Interviewer: The target is a bacterial C4-type zinc ribbon domain-containing protein: MKGKMNPQVTILLKLHKLEKNGNGVGKVKDFRSLEKHLDPTLLKRYQKLKERKGTAVAVLENGVCSGCQMVYPDSHEMLRYKNFIRTCEYCGRLLVVTERASKTSVA

The starting nanobody, numbered sequentially, is: QVQLQESGGGLVQAGGSLRLSCKASGITVSDSLMTWYRQAPGKERELVALITPPGYTITVDSVKGRFTISRDNVQNTVYLEMNNLKPEDTAVYYCNALDPSLQEEYWGQGTQVTVSS

In silico complex, binder last:
């Protein structure tokens, strides 16, 4: 896999989108189906965060953690490495960092 | 603009097979998380299968061993091969694309699959 998104990253992104879309009973089955494809260590962190905070996954959007709304400045190391699963320094959520992590000005 | 066009649905007898196609334009399927969902009458839309950009696949337990997701990166098309179909598989099947770079989702209009007993 050459520099493309880690499957674990994309599974977490999908879980994040399921949480945002707010569907009913069928959504529980969708969560279960995806969760069992997480690596064991990642699954343990995921479940603990869901229990403690209600949601486990956040994305970095324009320098902002979607879980706790704390701002990362553009020069922050968090913004340099795409397609990684990180830990938010402020809320501890599983932070998915993709191309949308920062909004780069173009002259 | 992004467009997803499903096809290949229809009426089939129980035990039969169908292959659904989702042709994409405006996005590259190999760079996206591609998902098949289905929605039976009166029920919530539910995830069926997905394929990640590097090619890792997930199939939900209710269809595991019977349904296979795949893609053709040259044709920019995702497939759902459905075998040993059952009446409970009757639903509208939707193609979904998640562009992880833009974190945007797109939906097709769906294709009807009807499995008669």
């Amino acid at each position: 896999m050459k520099g493309k998104m880690n499957p674990q990253v994309t599974i977490l992104l999908k879980l994040h989108k399921l949480e945002k879309n707010g569907n009913g009973v069928g959504k529980v089955k969708d969560f279960r189906s995806l969760e069992k494809h997480l690596d064991p260590t990642l699954l343990k962190r995921y479940q603990k965060l869901k229990e403690r905070k209600g949601t486990a996954v956040a994305v970095l959007e324009n320098g902002v953690c979607s879980g706790c709304q704390m701002v990362y400045p553009d020069s922050h190391e968090m913004l340099r490495y795409k397609n990684f699963i990180r830990t938010c320094e402020y809320c501890g959520r599983l932070l998915v960092v993709t191309e949308r992590a920062s909004k780069t000005s173009v002259a | 603009q992004v467009q997803l066009q499903e096809s290949g649905g229809g009426l089939v007898q129980a035990g039969g097979s169908l292959r659904l196609s989702c042709k994409a334009s405006g996005i590259t399927v190999s760079d996206s998380l591609m998902t098949w969902y289905r929605q039976a009458p009166g029920k919530e839309r539910e995830l069926v299968a997905l394929i990640t950009p590097p090619g890792y696949t997930i199939t939900v337990d209710s269809v595991k061993g019977r349904f296979t997701i795949s893609r053709d990166n040259v044709q920019n098309t995702v497939y759902l091969e459905m075998n040993n179909l059952k009446p409970e598989d009757t639903a509208v099947y939707y193609c979904n694309a998640l562009d992880p770079s833009l974190q945007e989702e797109y939906w097709g209009q769906g294709t009807q699959v009807t499995v008669s007993s």

Designer: All structures and outcomes here are computed, and real binding may differ.

Interviewer: Does Leu50Phe+Glu105Lys strengthen binding?

Designer: No, predicted binding gets far weaker, with no reliable pose. Glu105 forms a salt bridge with target Lys14 and lies against target Lys17, so a lysine there probably meets repulsion. The bulkier Phe50 may also contribute.

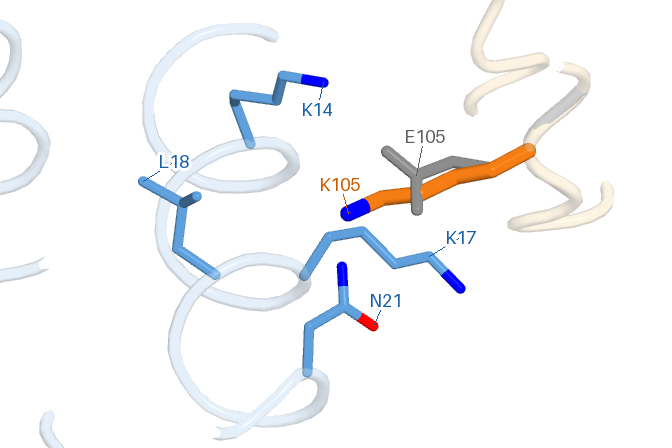
Glu105Lys overlaid on the earlier pose near target Lys14, Lys17 and Asn21, with old side chain gray, new orange and target residues blue. The close-ups each come from a single predicted structure, whose polar contacts are dashed; the discussion ignores those that don't recur across predictions.

Interviewer: Does Thr52Leu+Pro54Asp+Tyr56Asn improve or worsen binding?

Designer: Neither; it looks neutral in the model, so the starting nanobody remains the working design. Leu52 keeps the contact with target Thr10, but Asp54 only grazes the target, and Asn56 loses the tyrosine's contacts with target Pro7, Ile11 and His37. The contacts don't explain why this costs so little.

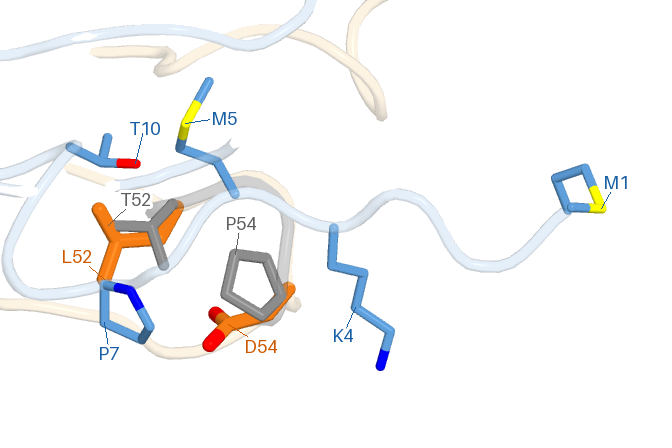
Pro54Asp and Thr52Leu near target Lys4, Met5, Pro7 and Thr10.

Interviewer: Does Ser101Arg+Gln103Met strengthen or weaken the complex?

Designer: It strengthens the predicted complex greatly and becomes the working design. In CDR3, Arg101 hydrogen-bonds to the backbone of target Gly3 and Glu99. Met103 gives up glutamine's hydrogen bond to target Thr98 and settles against target Leu13 and Lys17. A flexible, nonpolar side chain plausibly suits that helix surface, though either substitution could drive the gain.

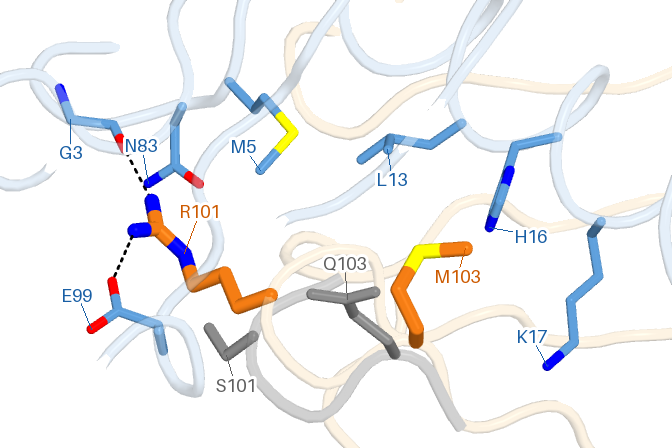
Gln103Met and Ser101Arg near target Gly3, Leu13, Lys17 and Glu99.

Interviewer: Is Leu50Tyr+Pro53Leu+Leu98Phe predicted to strengthen or weaken binding?

Designer: To weaken it sharply, leaving no dependable pose. All three side chains grow, including those at 53, beside target Lys4 and Thr10, and 98, against target Leu13, Lys14 and Lys17. Their combined bulk may not fit.

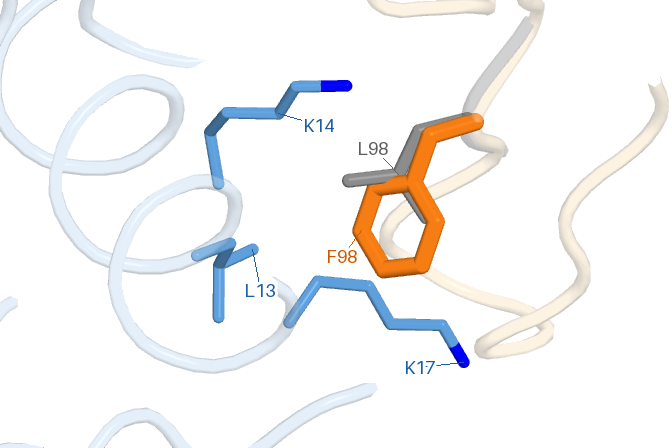
Leu98Phe overlaid on the earlier pose near target Leu13, Lys14 and Lys17.

Interviewer: How does binding shift, if at all, with Leu50Ile+Ile58Met+Leu98Arg?

Designer: Predicted binding shifts far downward, and the pose becomes uncertain. Arg98 would bring positive charge beside target Lys14 and Lys17, where leucine lies against their carbon chains. Met58 could also disturb the packing on target Ile11 and His37.

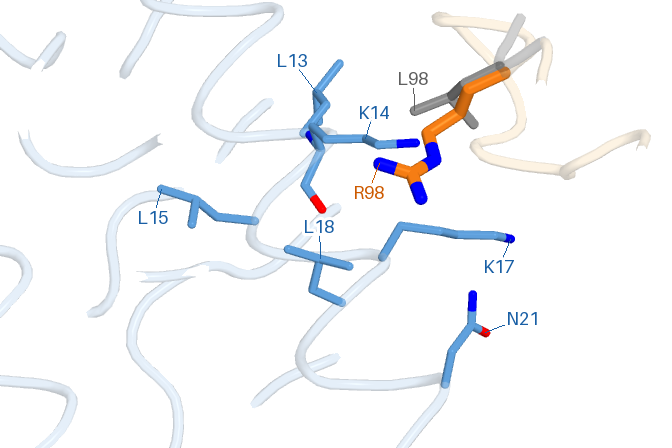
Leu98Arg overlaid on the earlier pose near target Leu13, Lys14 and Lys17.

Interviewer: Is Asp31Trp+Leu33Val+Pro100Val affinity-enhancing, affinity-reducing or neutral?

Designer: Affinity-enhancing in the prediction, so it becomes the working design. Val100 keeps target Met5 and trades Thr10 for the more hydrophobic Leu13, which may help. Val33 retains only target Lys14. The gain comes even though Trp31 loses the salt bridge to target Lys4 and finds no lasting replacement.

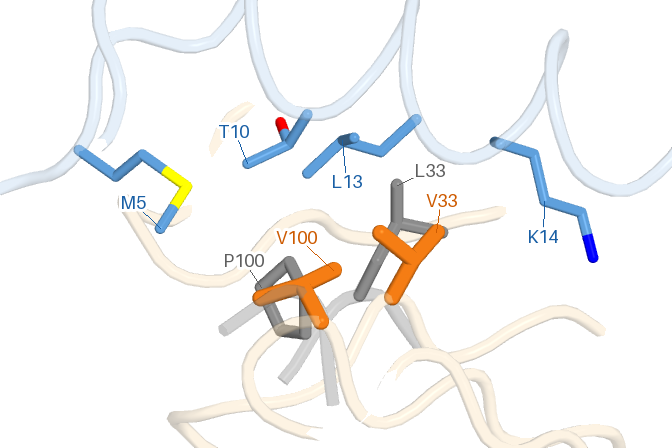
Pro100Val and Leu33Val near target Met5, Thr10, Leu13 and Lys14.

Interviewer: Does Val33Asp+Leu102Glu+Glu105Trp strengthen binding?

Designer: No, modelled binding falls steeply, without a trustworthy pose. Charges replace nonpolar side chains resting on target Lys14 and Arg100, while Trp105 removes a salt bridge. Opposite charges nearby may not repay the cost of stripping water from the new carboxylates.

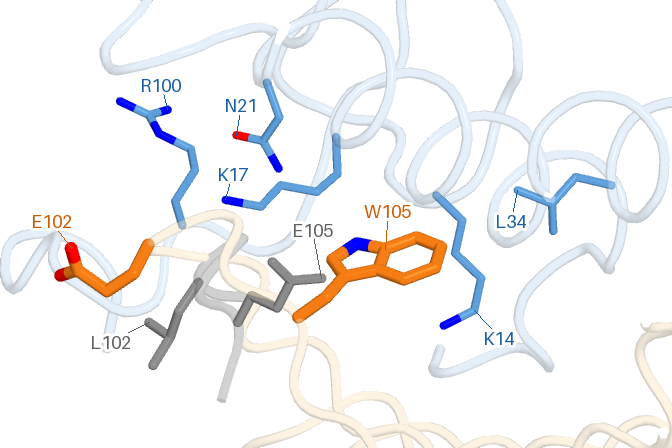
Glu105Trp and Leu102Glu near target Lys14, Lys17, Asn21 and Arg100.

Interviewer: Does Pro54Leu+Leu98Phe+Leu102Tyr improve or worsen binding?

Designer: Neither; predicted binding holds steady, and the working design stays. Phe98 adds target Leu13, Leu54 trades target Pro7 for Asn6, and Tyr102 moves from target Arg100 to Glu99 and Lys103. Hydrogen bonds to target Lys14 and Lys17 disappear elsewhere, perhaps cancelling any gain. So phenylalanine can fit at 98.

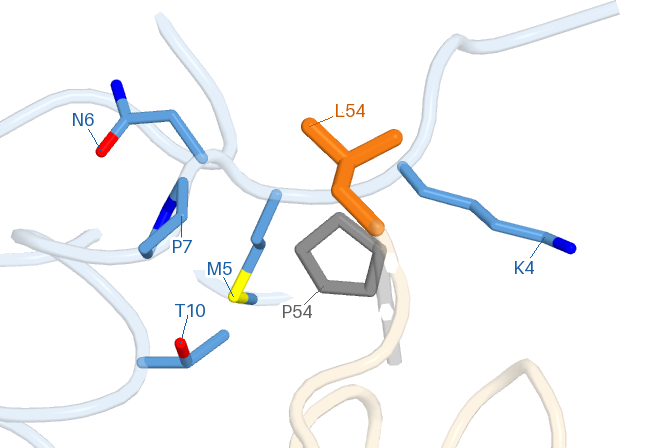
Pro54Leu near target Lys4, Met5, Asn6 and Pro7.

Interviewer: Does Tyr56Arg+Met103Leu strengthen or weaken the complex?

Designer: It weakens the computed complex severely, and no clear pose emerges. Arginine puts a charge where the ring covers target Pro7, Ile11 and His37, and branched leucine may fit target Leu13 and His16 less well than methionine. An earlier design tolerates Asn56, so losing the ring alone seems an incomplete explanation.

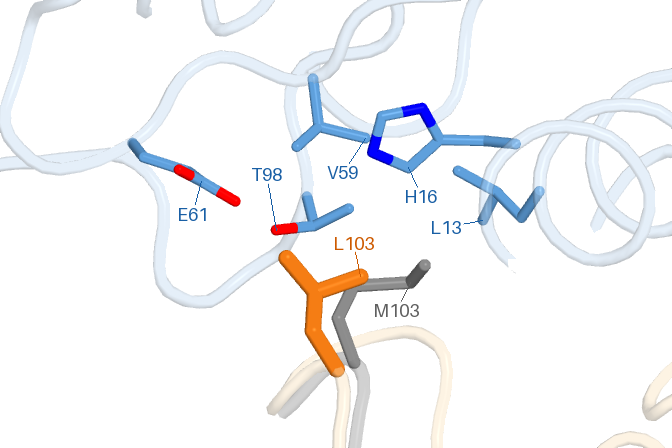
Met103Leu overlaid on the earlier pose near target Leu13, His16 and Val59.

Interviewer: Is Pro54Ile+Tyr56Ser+Glu105Leu predicted to strengthen or weaken binding?

Designer: To weaken it greatly, with no settled pose. Serine is too small to span target Pro7, Ile11 and His37, and Leu105 cannot pair with target Lys14 or hydrogen-bond to target Asn21. Weakening both regions together may be too much.

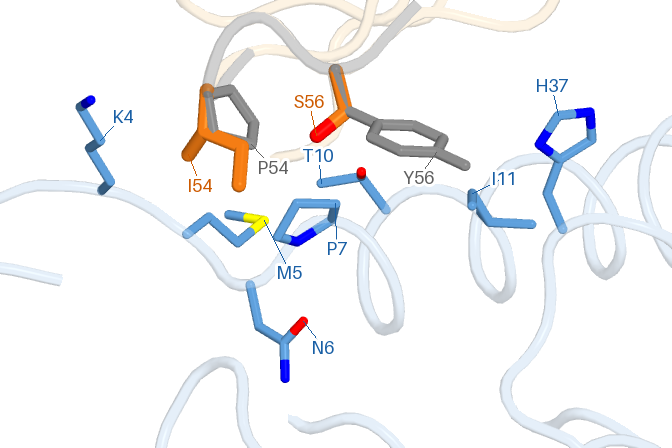
Pro54Ile and Tyr56Ser overlaid on the earlier pose near target Met5, Pro7, Ile11 and His37.

Interviewer: How does binding shift with Val100Trp+Arg101Asp?

Designer: Far downward in the model, which cannot place the binder reliably. Tryptophan may overfill valine's spot between target Met5 and Leu13, and Asp101 could be repelled by target Glu99.

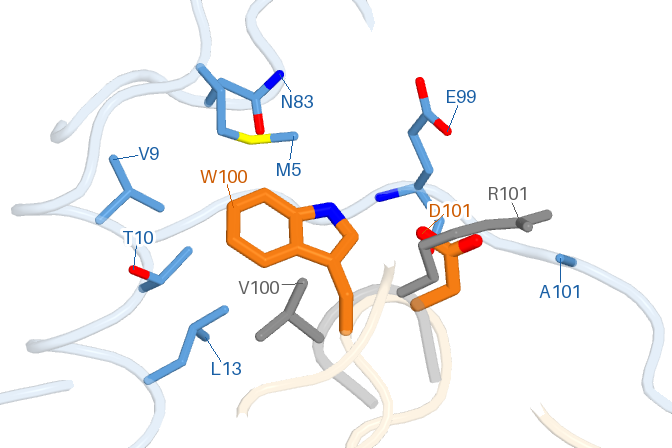
Val100Trp and Arg101Asp near target Met5, Leu13 and Glu99.

Interviewer: How would you classify Leu50Ile+Arg101Lys?

Designer: As affinity-reducing, by prediction. Ile50 still meets target Leu34, and Lys101 rests on target Glu99, which arginine only brushes in the working design. These contacts don't account for the decline.

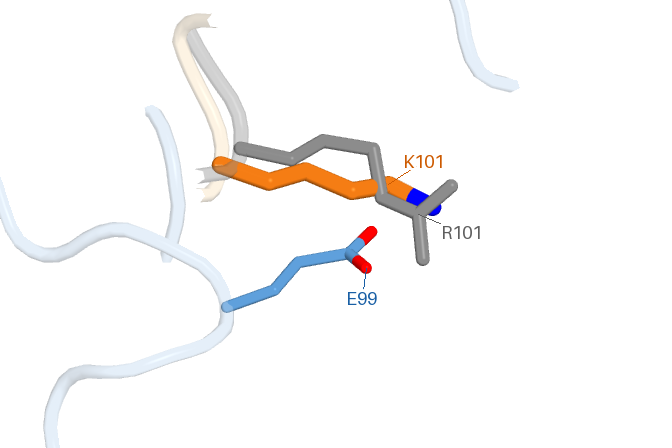
Arg101Lys near target Glu99.

Interviewer: Does Val33Trp+Pro54Val+Glu104Tyr strengthen binding?

Designer: No, it is expected to be much weaker, and the pose is unresolved. Val33 sits against target Lys14, where tryptophan may crowd the helix. That makes it my main suspect, since position 54 accepts other residues and Glu104 has no stable contact.

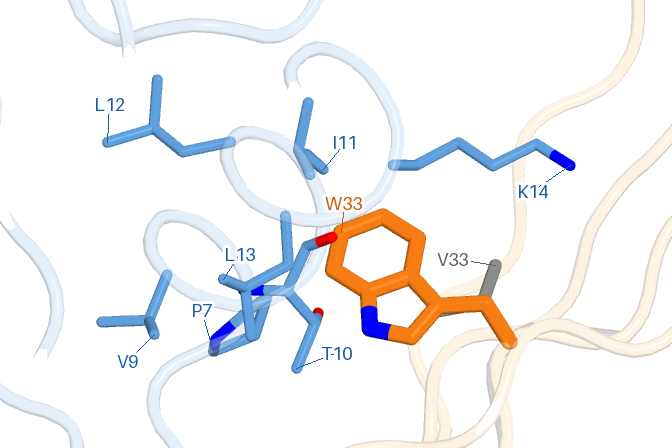
Val33Trp overlaid on the earlier pose near target Thr10, Ile11, Leu13 and Lys14.

Interviewer: Does Ile58Leu+Leu98Tyr improve or worsen binding?

Designer: It worsens predicted binding greatly, giving no credible pose. Leucine's different branching may spoil the fit on target Ile11 and His37. Alternatively, beside target Lys14 and Lys17, there may be no room for the hydroxyl that distinguishes tyrosine from phenylalanine.

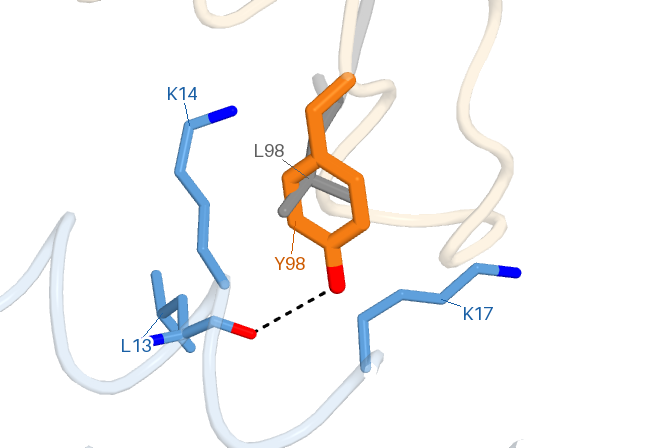
Leu98Tyr near target Leu13, Lys14 and Lys17.

Interviewer: Does Trp31Asp+Pro54Asn+Leu102Phe strengthen or weaken the complex?

Designer: It strengthens the modelled complex and becomes the working design. Asp31 restores the salt bridge to target Lys4, which binder Ser30 and Pro53 also regain. Asn54 keeps only target Pro7, and Phe102 lies on target Arg100, a favorable partner for aromatic rings. Either the charge pair or the ring could explain the gain.

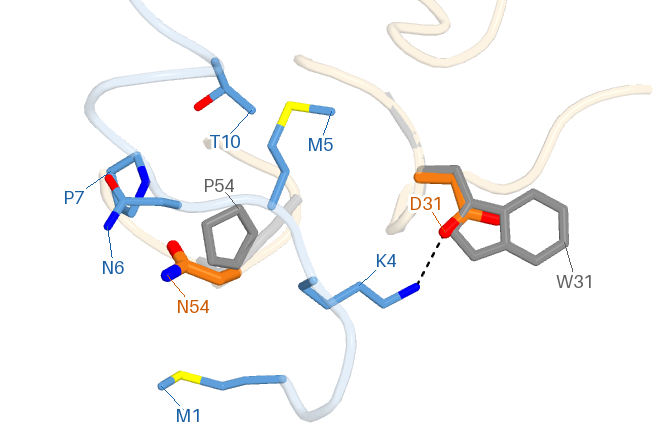
Pro54Asn and Trp31Asp near target Lys4, Met5 and Pro7.

Interviewer: Is Ser30Arg+Thr35Asn+Val100Ile predicted to strengthen or weaken binding?

Designer: To weaken it greatly. Asn35 preserves the hydrogen bond to target Lys14, and Ile100 still meets target Met5 and Leu13. But Arg30 loses serine's hydrogen bonds to target Lys4, and binder Asp31 and Pro53 let go of it too, suggesting charge repulsion.

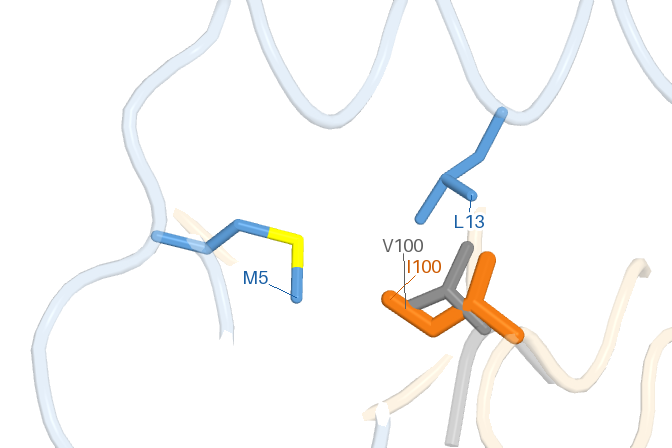
Val100Ile near target Met5 and Leu13.

Interviewer: How does binding shift with Ser30Asp+Ile58Leu+Leu98Phe?

Designer: Far downward in the prediction, although Asp30 gains a salt bridge with target Lys4 and Phe98 adds target Leu13. Leu58 slips from target Ile11 toward Leu34, and binder Thr35 loses its hydrogen bond to target Lys14. Both designs with Leu58 fare badly, which casts suspicion on it without isolating it.

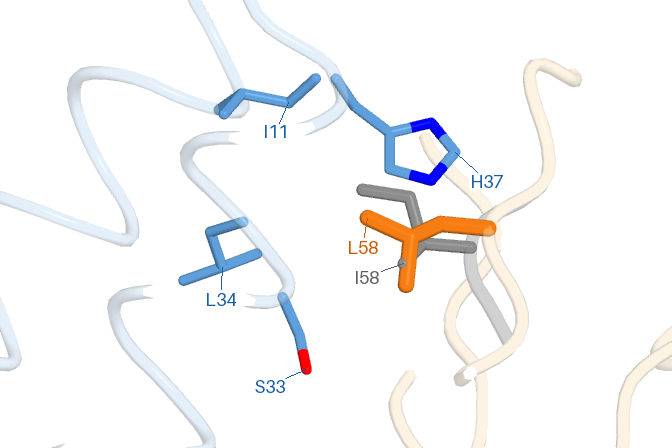
Ile58Leu near target Ile11, Leu34 and His37.

Interviewer: How would you classify Val33Arg+Glu105Trp?

Designer: Strongly affinity-reducing in the model, with no convincing pose. Arg33 would add bulk and positive charge near target Lys14. Glu105 now only packs on target Lys17, but replacing it still removes a negative charge from a lysine-rich surface.

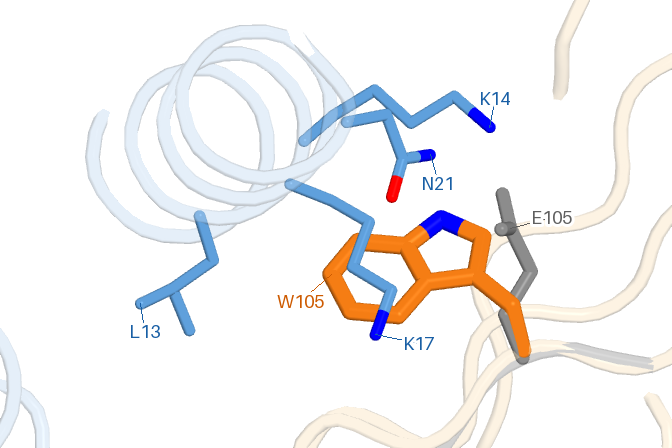
Glu105Trp overlaid on the earlier pose near target Lys14, Lys17 and Asn21.

Interviewer: Which design comes out best overall?

Designer: The one carrying Leu33Val+Pro54Asn+Pro100Val+Ser101Arg+Leu102Phe+Gln103Met, with Asp31 restored. It has a confident pose and is predicted to bind far better than the start: QVQLQESGGGLVQAGGSLRLSCKASGITVSDSVMTWYRQAPGKERELVALITPNGYTITVDSVKGRFTISRDNVQNTVYLEMNNLKPEDTAVYYCNALDVRFMEEYWGQGTQVTVSS

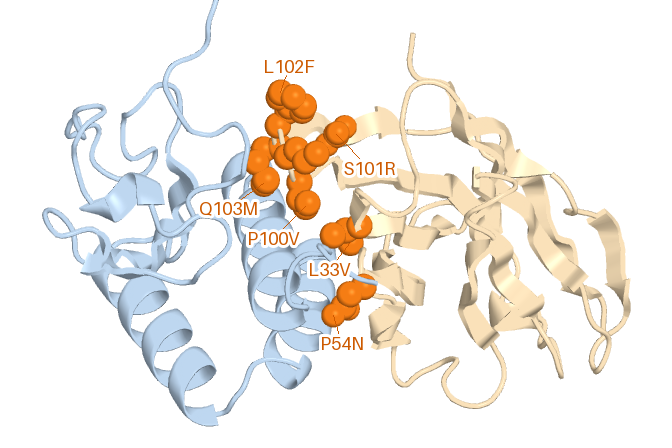
The final complex, with target pale blue, binder pale orange and side chains that differ from the start as orange spheres.

Interviewer: What does this target want from a binder?

Designer: The predictions favor polar partners for its lysines: binder Ser30 and Asp31 for target Lys4, binder Thr35, Tyr37 and Asn96 for Lys14, binder Glu105 beside Lys17, and binder Asp61 for Lys36.

They also favor well-fitted nonpolar packing: binder Leu47 and Leu50 on target Leu34, binder Tyr56 and Ile58 on Ile11 and His37, binder Leu98 along Lys14 and Lys17, and binder Val100 and Met103 around Leu13. Binder Arg101 and Phe102 suit the stretch from target Thr98 to Arg100, while binder position 54 tolerates variety.

Because substitutions always come in groups, the cautions are inferences. On the binder, avoid positive charge facing the target's lysines, bulky or charged residues at 33, tryptophan at 100, and replacing Leu50, Ile58 or Glu105.